# Nanobody variants against a bacterial DUF1653 domain-containing protein

Target, a DUF1653 domain-containing protein: MIGGTYRHFKGNLYKVLAVAKHSETEARMVVYQKLYGEQDVWVRPYDMFLDMKETPEGFVKRFQLIQEI

Starting nanobody, numbered sequentially: EVQLVESGGGLVQAGGSLRLSCAASGFTVGEVPMDWYRQAPGKQRVVVASILDTGTTQYSNSVKGRFTISRDNAKNTVYLQMNSLKPEDTAVYYCAALVSLPGRKPGEYWGQGTQVTVSS

This is the structural model for those sequences.
Amino acid sequence: MIGGTYRHFKGNLYKVLAVAKHSETEARMVVYQKLYGEQDVWVRPYDMFLDMKETPEGFVKRFQLIQEI
Amino acid sequence: EVQLVESGGGLVQAGGSLRLSCAASGFTVGEVPMDWYRQAPGKQRVVVASILDTGTTQYSNSVKGRFTISRDNAKNTVYLQMNSLKPEDTAVYYCAALVSLPGRKPGEYWGQGTQVTVSS
């Protein structure tokens, strides 16, 4: 997971930088960076990063690992 | 060495049931997210069920209510219980694990697949 390149189901690429813990809730948070545009850094709850999405081509992962470091 | 070995596939009539097993070695199944995928003839491989290391499960709409993913940490095995099978469920089923643990090569690991054929 950490250091891996992921393809979002819409085709854009992201790199996971870390899996962090929210200091108040202790929830795991995935920290990831766009590999396009302004390359800003985002955070998403662990379960939501790993969730699945219905698309016209079928049921897929929201973020699919395509390259490991 | 991480390995995943699927078993339990076969020929079954519509309305029947099968339980697939995915025996893991080189890691503990409760440590990482694990998935079942399937690939129907001429189609892309798609995810049908997922179990996170937290125990949270997710299912595609096409199998929700009919399939159940589970794990047995003592046997280091993940299962896919498939009930009310339909001809549309005919596919090769693959087990996958997203391993990112100390001392193991990080990556997504796959089994060889097991054929499930549902006759009408």

All structures and shifts in binding described here are computed predictions, and none has been checked by experiment.

## Round 1

Binder Pro33 in CDR1 rests against target Leu50, while binder Leu98 in CDR3 grazes target Met1, Tyr6, Leu50 and Leu65. What do P33W and L98I do together?

Computed binding goes down, so the starting design remains the parent, the best design so far. The variant has no reliable pose. Tryptophan's bulk or isoleucine's branching could be responsible.

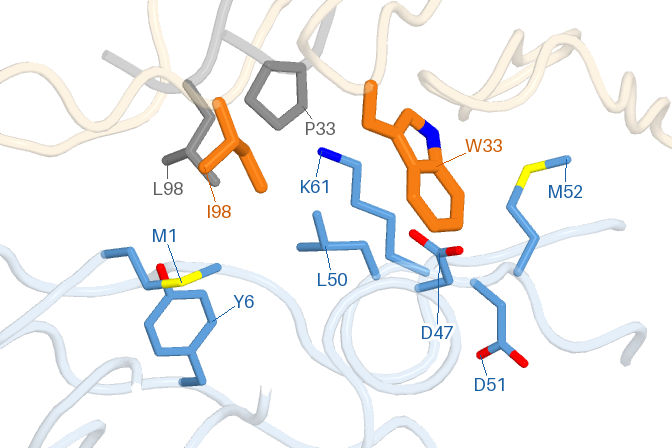
P33W and L98I near target Tyr6, Leu50 and Met52, with old side chains gray, new ones orange and target residues blue. In every panel, a dashed line is a polar contact in that particular model; the text goes by what most predictions agree on, which may be fewer bonds.

## Round 2

Binder Asp53 in CDR2 forms a salt bridge with target Arg28 and both touches and hydrogen-bonds to target Tyr46. In CDR3, the Gly107 backbone bonds to target Glu68. How does D53G with G107E fare?

The predicted effect is negative, and the binder's placement is uncertain. Losing the salt bridge may hurt, as may putting an acid near target Glu68.

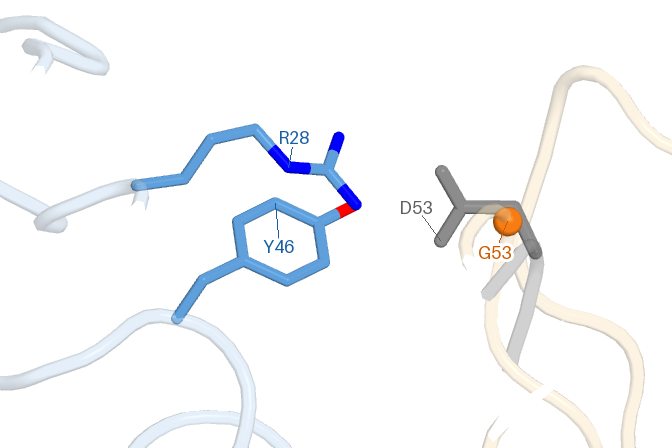
D53G beside target Arg28 and Tyr46.

## Round 3

Binder Leu52 in CDR2 lies against target Asp47 and Leu50, while binder Leu98 makes only glancing contacts. What follows from L52H with L98F?

The modelled interface deteriorates, leaving no dependable pose. Rigid rings may fit less readily than leucines, but neither change is isolated.

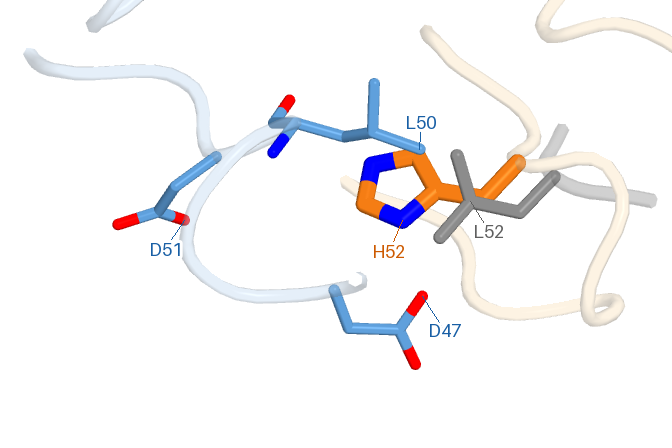
L52H near target Asp47, Leu50 and Asp51.

## Round 4

Binder Asp53 pairs with target Arg28. Binder Glu108 in CDR3 pairs with target Lys61 and hydrogen-bonds to target Gln64 and, through its backbone, Glu68. What about D53K with E108M?

Computed binding drops, with no clear docking arrangement. Both acids are gone, and the new lysine may repel target Arg28.

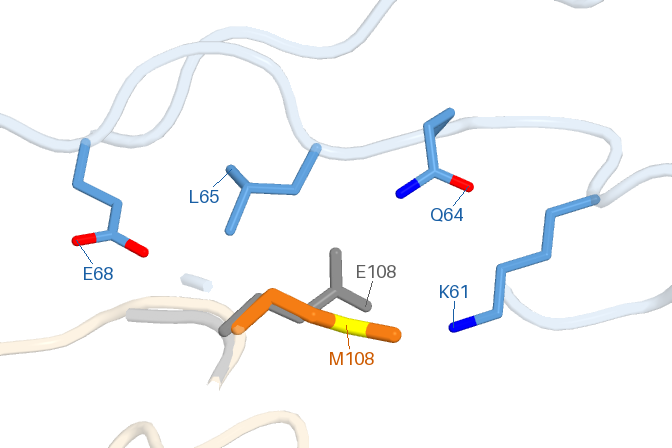
E108M laid onto the parent's pose, near target Lys61, Gln64 and Glu68.

## Round 5

Binder Gln58 in CDR2 hydrogen-bonds to the target backbone at Leu50 and Met52 and touches target Asp51. What does Q58L do?

Its predicted effect is negative, and no trustworthy pose emerges. Leucine's side chain cannot form hydrogen bonds, so it probably leaves those backbone groups without a partner.

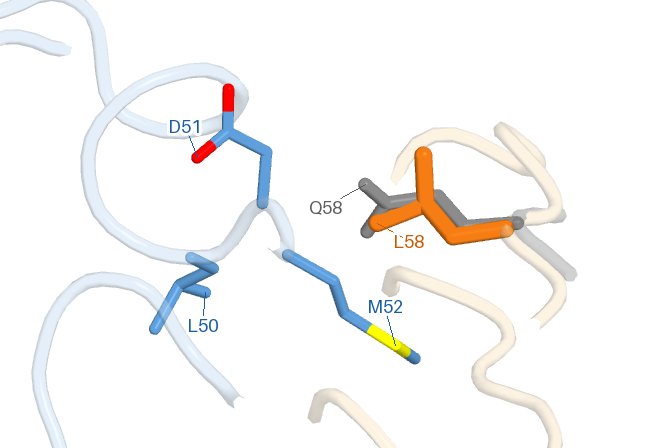
Q58L beside target Leu50, Asp51 and Met52.

## Round 6

Binder Gly107 offers target Glu68 a backbone hydrogen bond. What happens when G107Y adds an aromatic side chain?

Computed binding goes up, and this variant becomes the parent. Tyr107 lies against target Gln67 in place of the old bond. Binder Leu98 and Pro106 settle against target Leu65 and Met1, respectively, while binder Val47 trades contact with target Val60 for a backbone bond to Phe59. The ring may help seat CDR3.

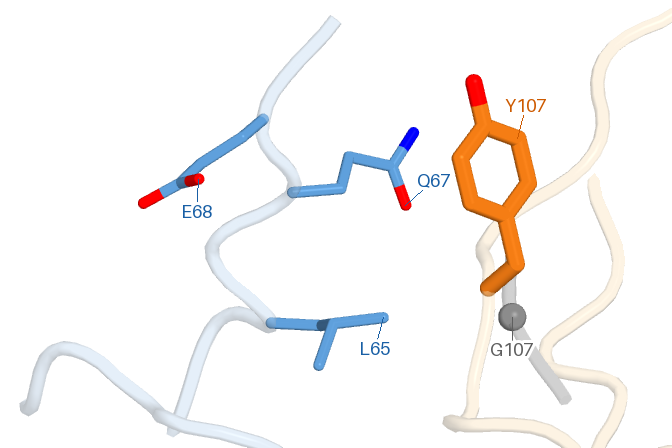
G107Y near target Leu65, Gln67 and Glu68.

## Round 7

Binder Glu108 engages target Lys61 and Gln64, and its backbone now bonds to target Gln67. How does E108T compare?

Computed binding is essentially unchanged, and the parent stays. Threonine keeps only the backbone bond. Binder Thr56 gains a hydrogen bond to target Asp47, and binder Val47 reverts to its earlier contacts. The glutamate side chain seems dispensable, unless these shifts compensate.

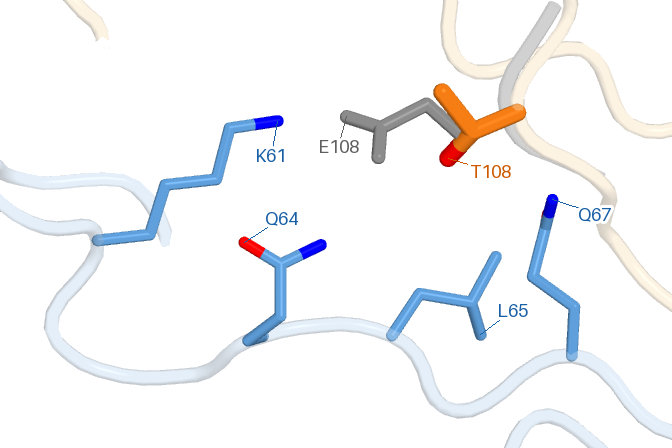
E108T near target Lys61, Gln64 and Gln67.

## Round 8

Binder Tyr107 leans on target Gln67. What is the effect of Y107E?

The modelled interface deteriorates, and the binder cannot be placed reliably. Glutamate lacks the ring's broad surface, and its charge may be unwelcome near target Glu68.

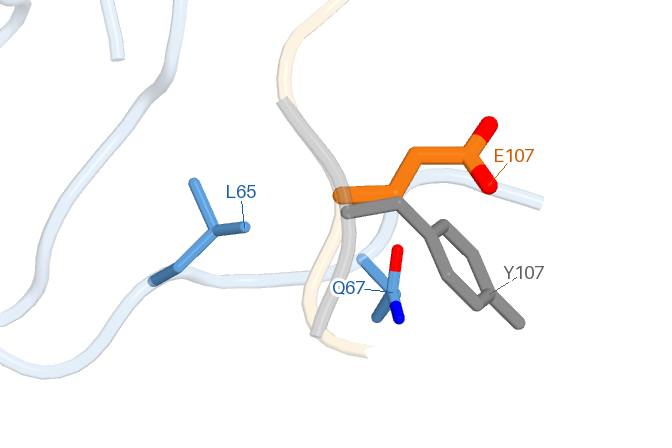
Y107E beside target Leu65 and Gln67.

## Round 9

Binder Leu98 sits against target Leu65. What does L98K do there?

Computed binding goes down sharply, with no settled pose. A likely cause is that lysine brings charge into a hydrophobic contact, close to the like-charged target Lys61.

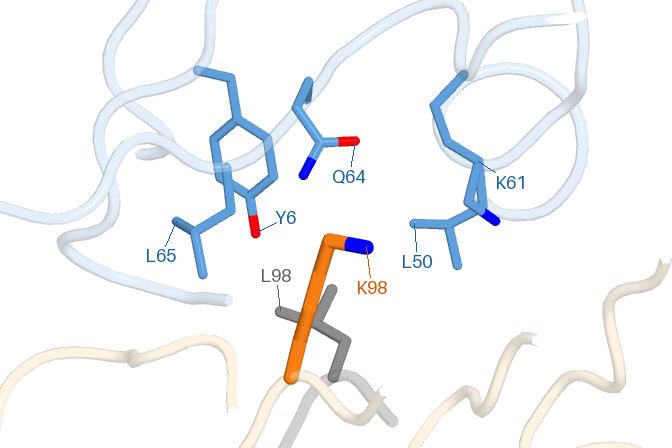
L98K among target Tyr6, Leu50, Lys61 and Leu65.

## Round 10

What if L98Y instead replaces the binder leucine that meets target Leu65 with an aromatic residue?

The predicted effect is strongly negative, and the pose is unresolved. Tyrosine may be too large or its hydroxyl too polar, suggesting that avoiding charge is not enough.

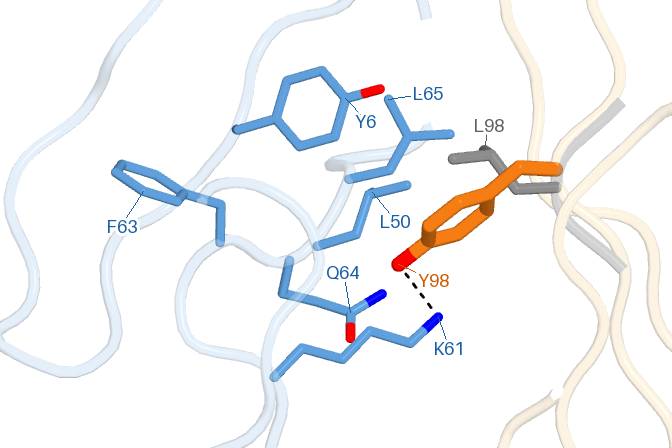
L98Y among target Tyr6, Leu50, Phe63 and Leu65.

## Round 11

Binder Pro33 touches target Leu50. How does P33E fare?

The modelled interface deteriorates markedly, and no convincing pose remains. Glutamate sets a charge against a nonpolar side chain and may also loosen a loop that proline restrains.

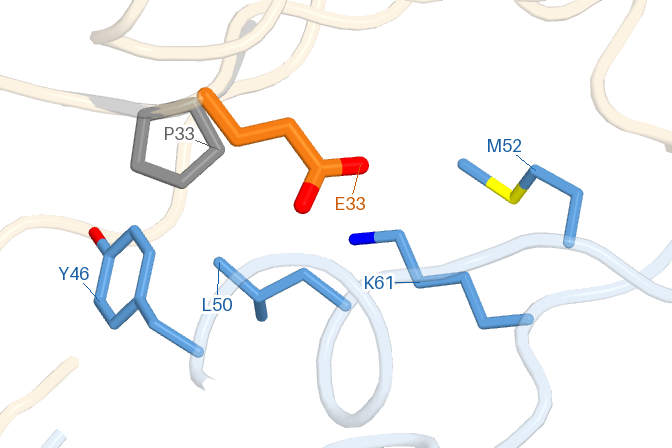
P33E laid onto the parent's pose, near target Tyr46, Leu50 and Met52.

## Round 12

Binder Arg104 in CDR3 has no persistent target contact. What does the charge reversal R104E do?

The predicted effect is neutral, so the change is not kept. Glu104 also finds no partner, which probably explains the tolerance, although binder Pro33 loses its contact with target Leu50.

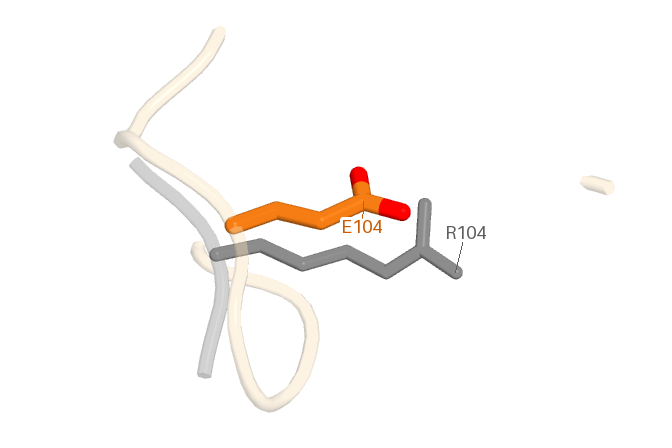
R104E, with no target residue close enough to draw.

## Round 13

Binder Val32 in CDR1 makes no lasting contact, while Ser100 in CDR3 hydrogen-bonds to the backbone of target Met1. What comes of V32A with S100Q?

The modelled interface improves, and both changes enter the parent. Gln100 bonds to the target backbone at Met1 and Ile2 and rests against Met1, while Ala32 stays out of contact. Binder Thr54 now touches target Tyr46, and both it and binder Thr56 hydrogen-bond to target Asp47. Glutamine's longer reach is a plausible reason, but V32A may contribute too.

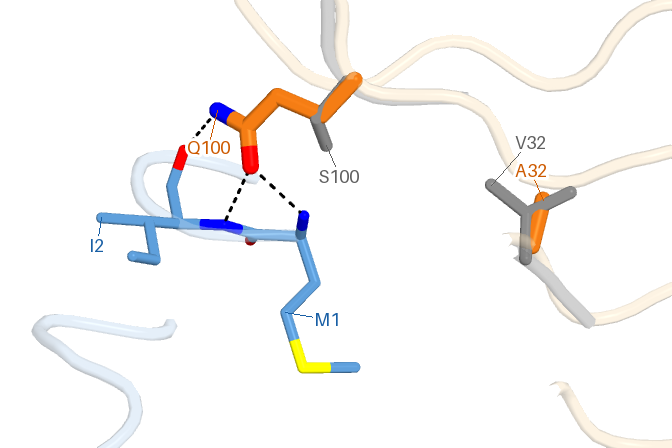
S100Q and V32A, with target Met1 and Ile2.

## Round 14

Binder Asp53 holds target Arg28 and Tyr46, and binder Gln100 holds target Met1 and Ile2. How does D53I with Q100R compare?

Computed binding falls steeply, without a credible pose. Isoleucine cannot make aspartate's polar contacts, and arginine may fit the start of the target chain poorly. Their shares cannot be separated.

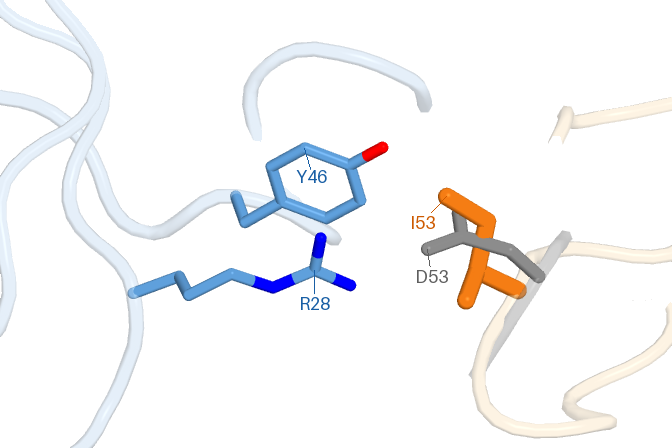
D53I laid onto the parent's pose, beside target Arg28 and Tyr46.

## Round 15

With binder Asp53 meeting target Arg28 and Tyr46, and binder Leu98 meeting target Leu65, what do D53N and L98T do?

Their predicted effect is strongly negative. Asn53 keeps the Tyr46 contacts but loses the salt bridge, and Thr98 only brushes target Lys61 and Leu65. Lost charge pairing and looser packing may both matter.

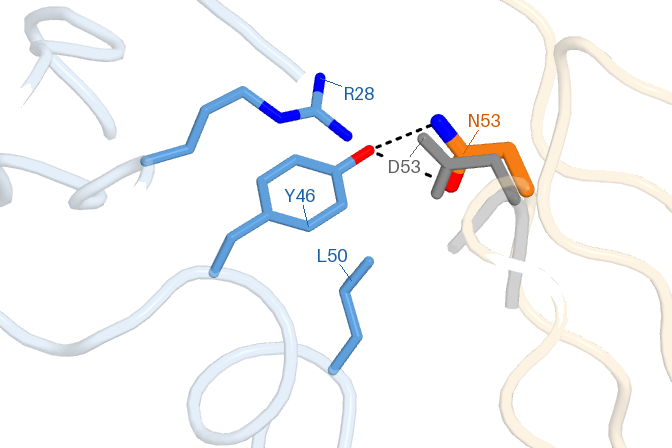
D53N near target Arg28, Tyr46 and Leu50.

## Round 16

Binder Thr57 in CDR2 has no consistent partner on the target. What does T57I do?

The predicted effect is positive, and the change joins the parent. Ile57 has no regular partner either, so the contacts do not explain the gain.

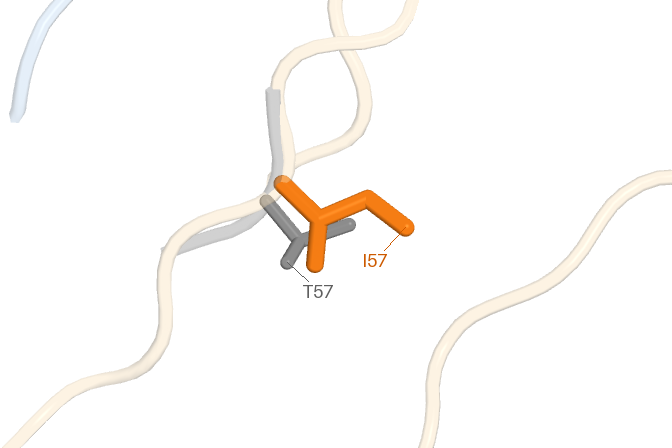
T57I, with no target residue near enough to show.

## Round 17

Binder Leu98 still lies against target Leu65. What happens with an acid there, L98D?

Computed binding goes down. Asp98 forms a salt bridge with target Lys61, but the Leu65 contact disappears, and binder Gln100 no longer rests against target Met1. The new ion pair apparently cannot repay the lost hydrophobic fit.

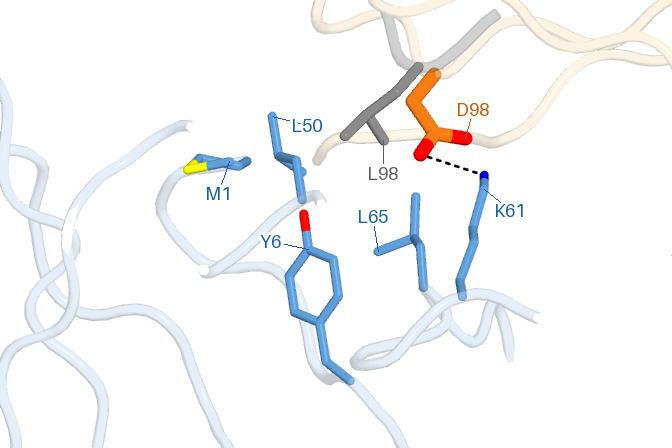
L98D among target Met1, Lys61 and Leu65.

## Round 18

Binder Leu52 touches target Asp47 and Leu50, and Thr56, also in CDR2, hydrogen-bonds to that aspartate. How does L52H with T56V fare?

The modelled interface is about as good as before, and the parent stays. His52 keeps leucine's contacts and adds hydrogen bonds to target Asp47 and the Leu50 backbone, while Val56 merely touches Asp47. Gains and losses may cancel. Histidine's tolerance here hints that L98F causes the drop in round 3, though the parents differ.

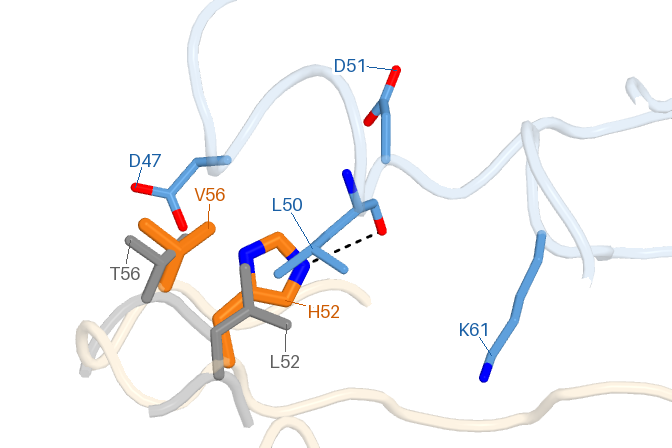
L52H and T56V near target Asp47, Leu50 and Asp51.

## Round 19

Binder Glu108 now hydrogen-bonds to target Gln64 and, through its backbone, Gln67. What does E108L do?

Computed binding holds about level, and the change is not kept. Leu108 retains only the backbone bond, and binder Gln58 loses touch with target Asp51. As with threonine, the side chain here seems to matter little.

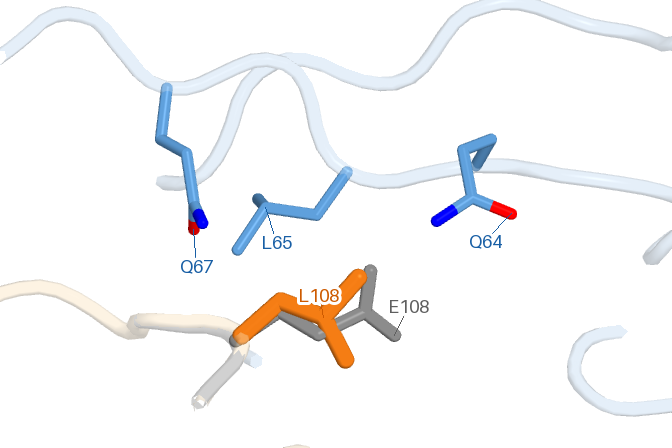
E108L beside target Gln64, Leu65 and Gln67.

## What the predictions favor

The best design is the round 16 variant, carrying V32A, T57I, S100Q and G107Y. Its computed binding is far better than the starting design's, and its interface is modelled with confidence.

Its sequence: EVQLVESGGGLVQAGGSLRLSCAASGFTVGEAPMDWYRQAPGKQRVVVASILDTGTIQYSNSVKGRFTISRDNAKNTVYLQMNSLKPEDTAVYYCAALVQLPGRKPYEYWGQGTQVTVSS

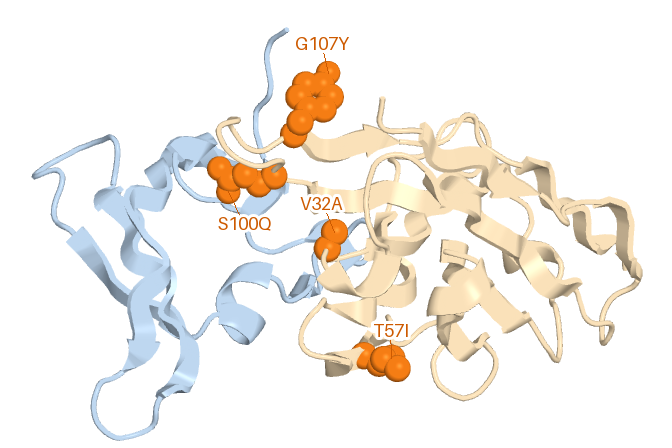
The whole final complex, with the target pale blue, the binder pale orange and side chains that differ from the start as orange spheres.

The predictions favor modestly sized nonpolar residues against the target's leucines: binder Pro33 on Leu50 and binder Leu98 on Leu65. Binder Val47 covers target Met52, Phe59 and Val60, binder Asp35 pairs with target Lys61, and binder Tyr37 bonds to target Gln64, though these positions are never varied.

Around this core, they favor an acid at binder position 53 for target Arg28, an aromatic ring at 107 for target Gln67, and glutamines at 58 and 100 to reach the target backbone. The evidence for 53 and 100 comes only from paired changes. Binder Ile57 is favored for reasons unclear, while positions 104 and 108 tolerate the single changes tried.

In the binder, the predictions argue against charged, polar or bulky residues at 98, glutamate at 33 or 107, leucine at 58, and giving up the charge at 53.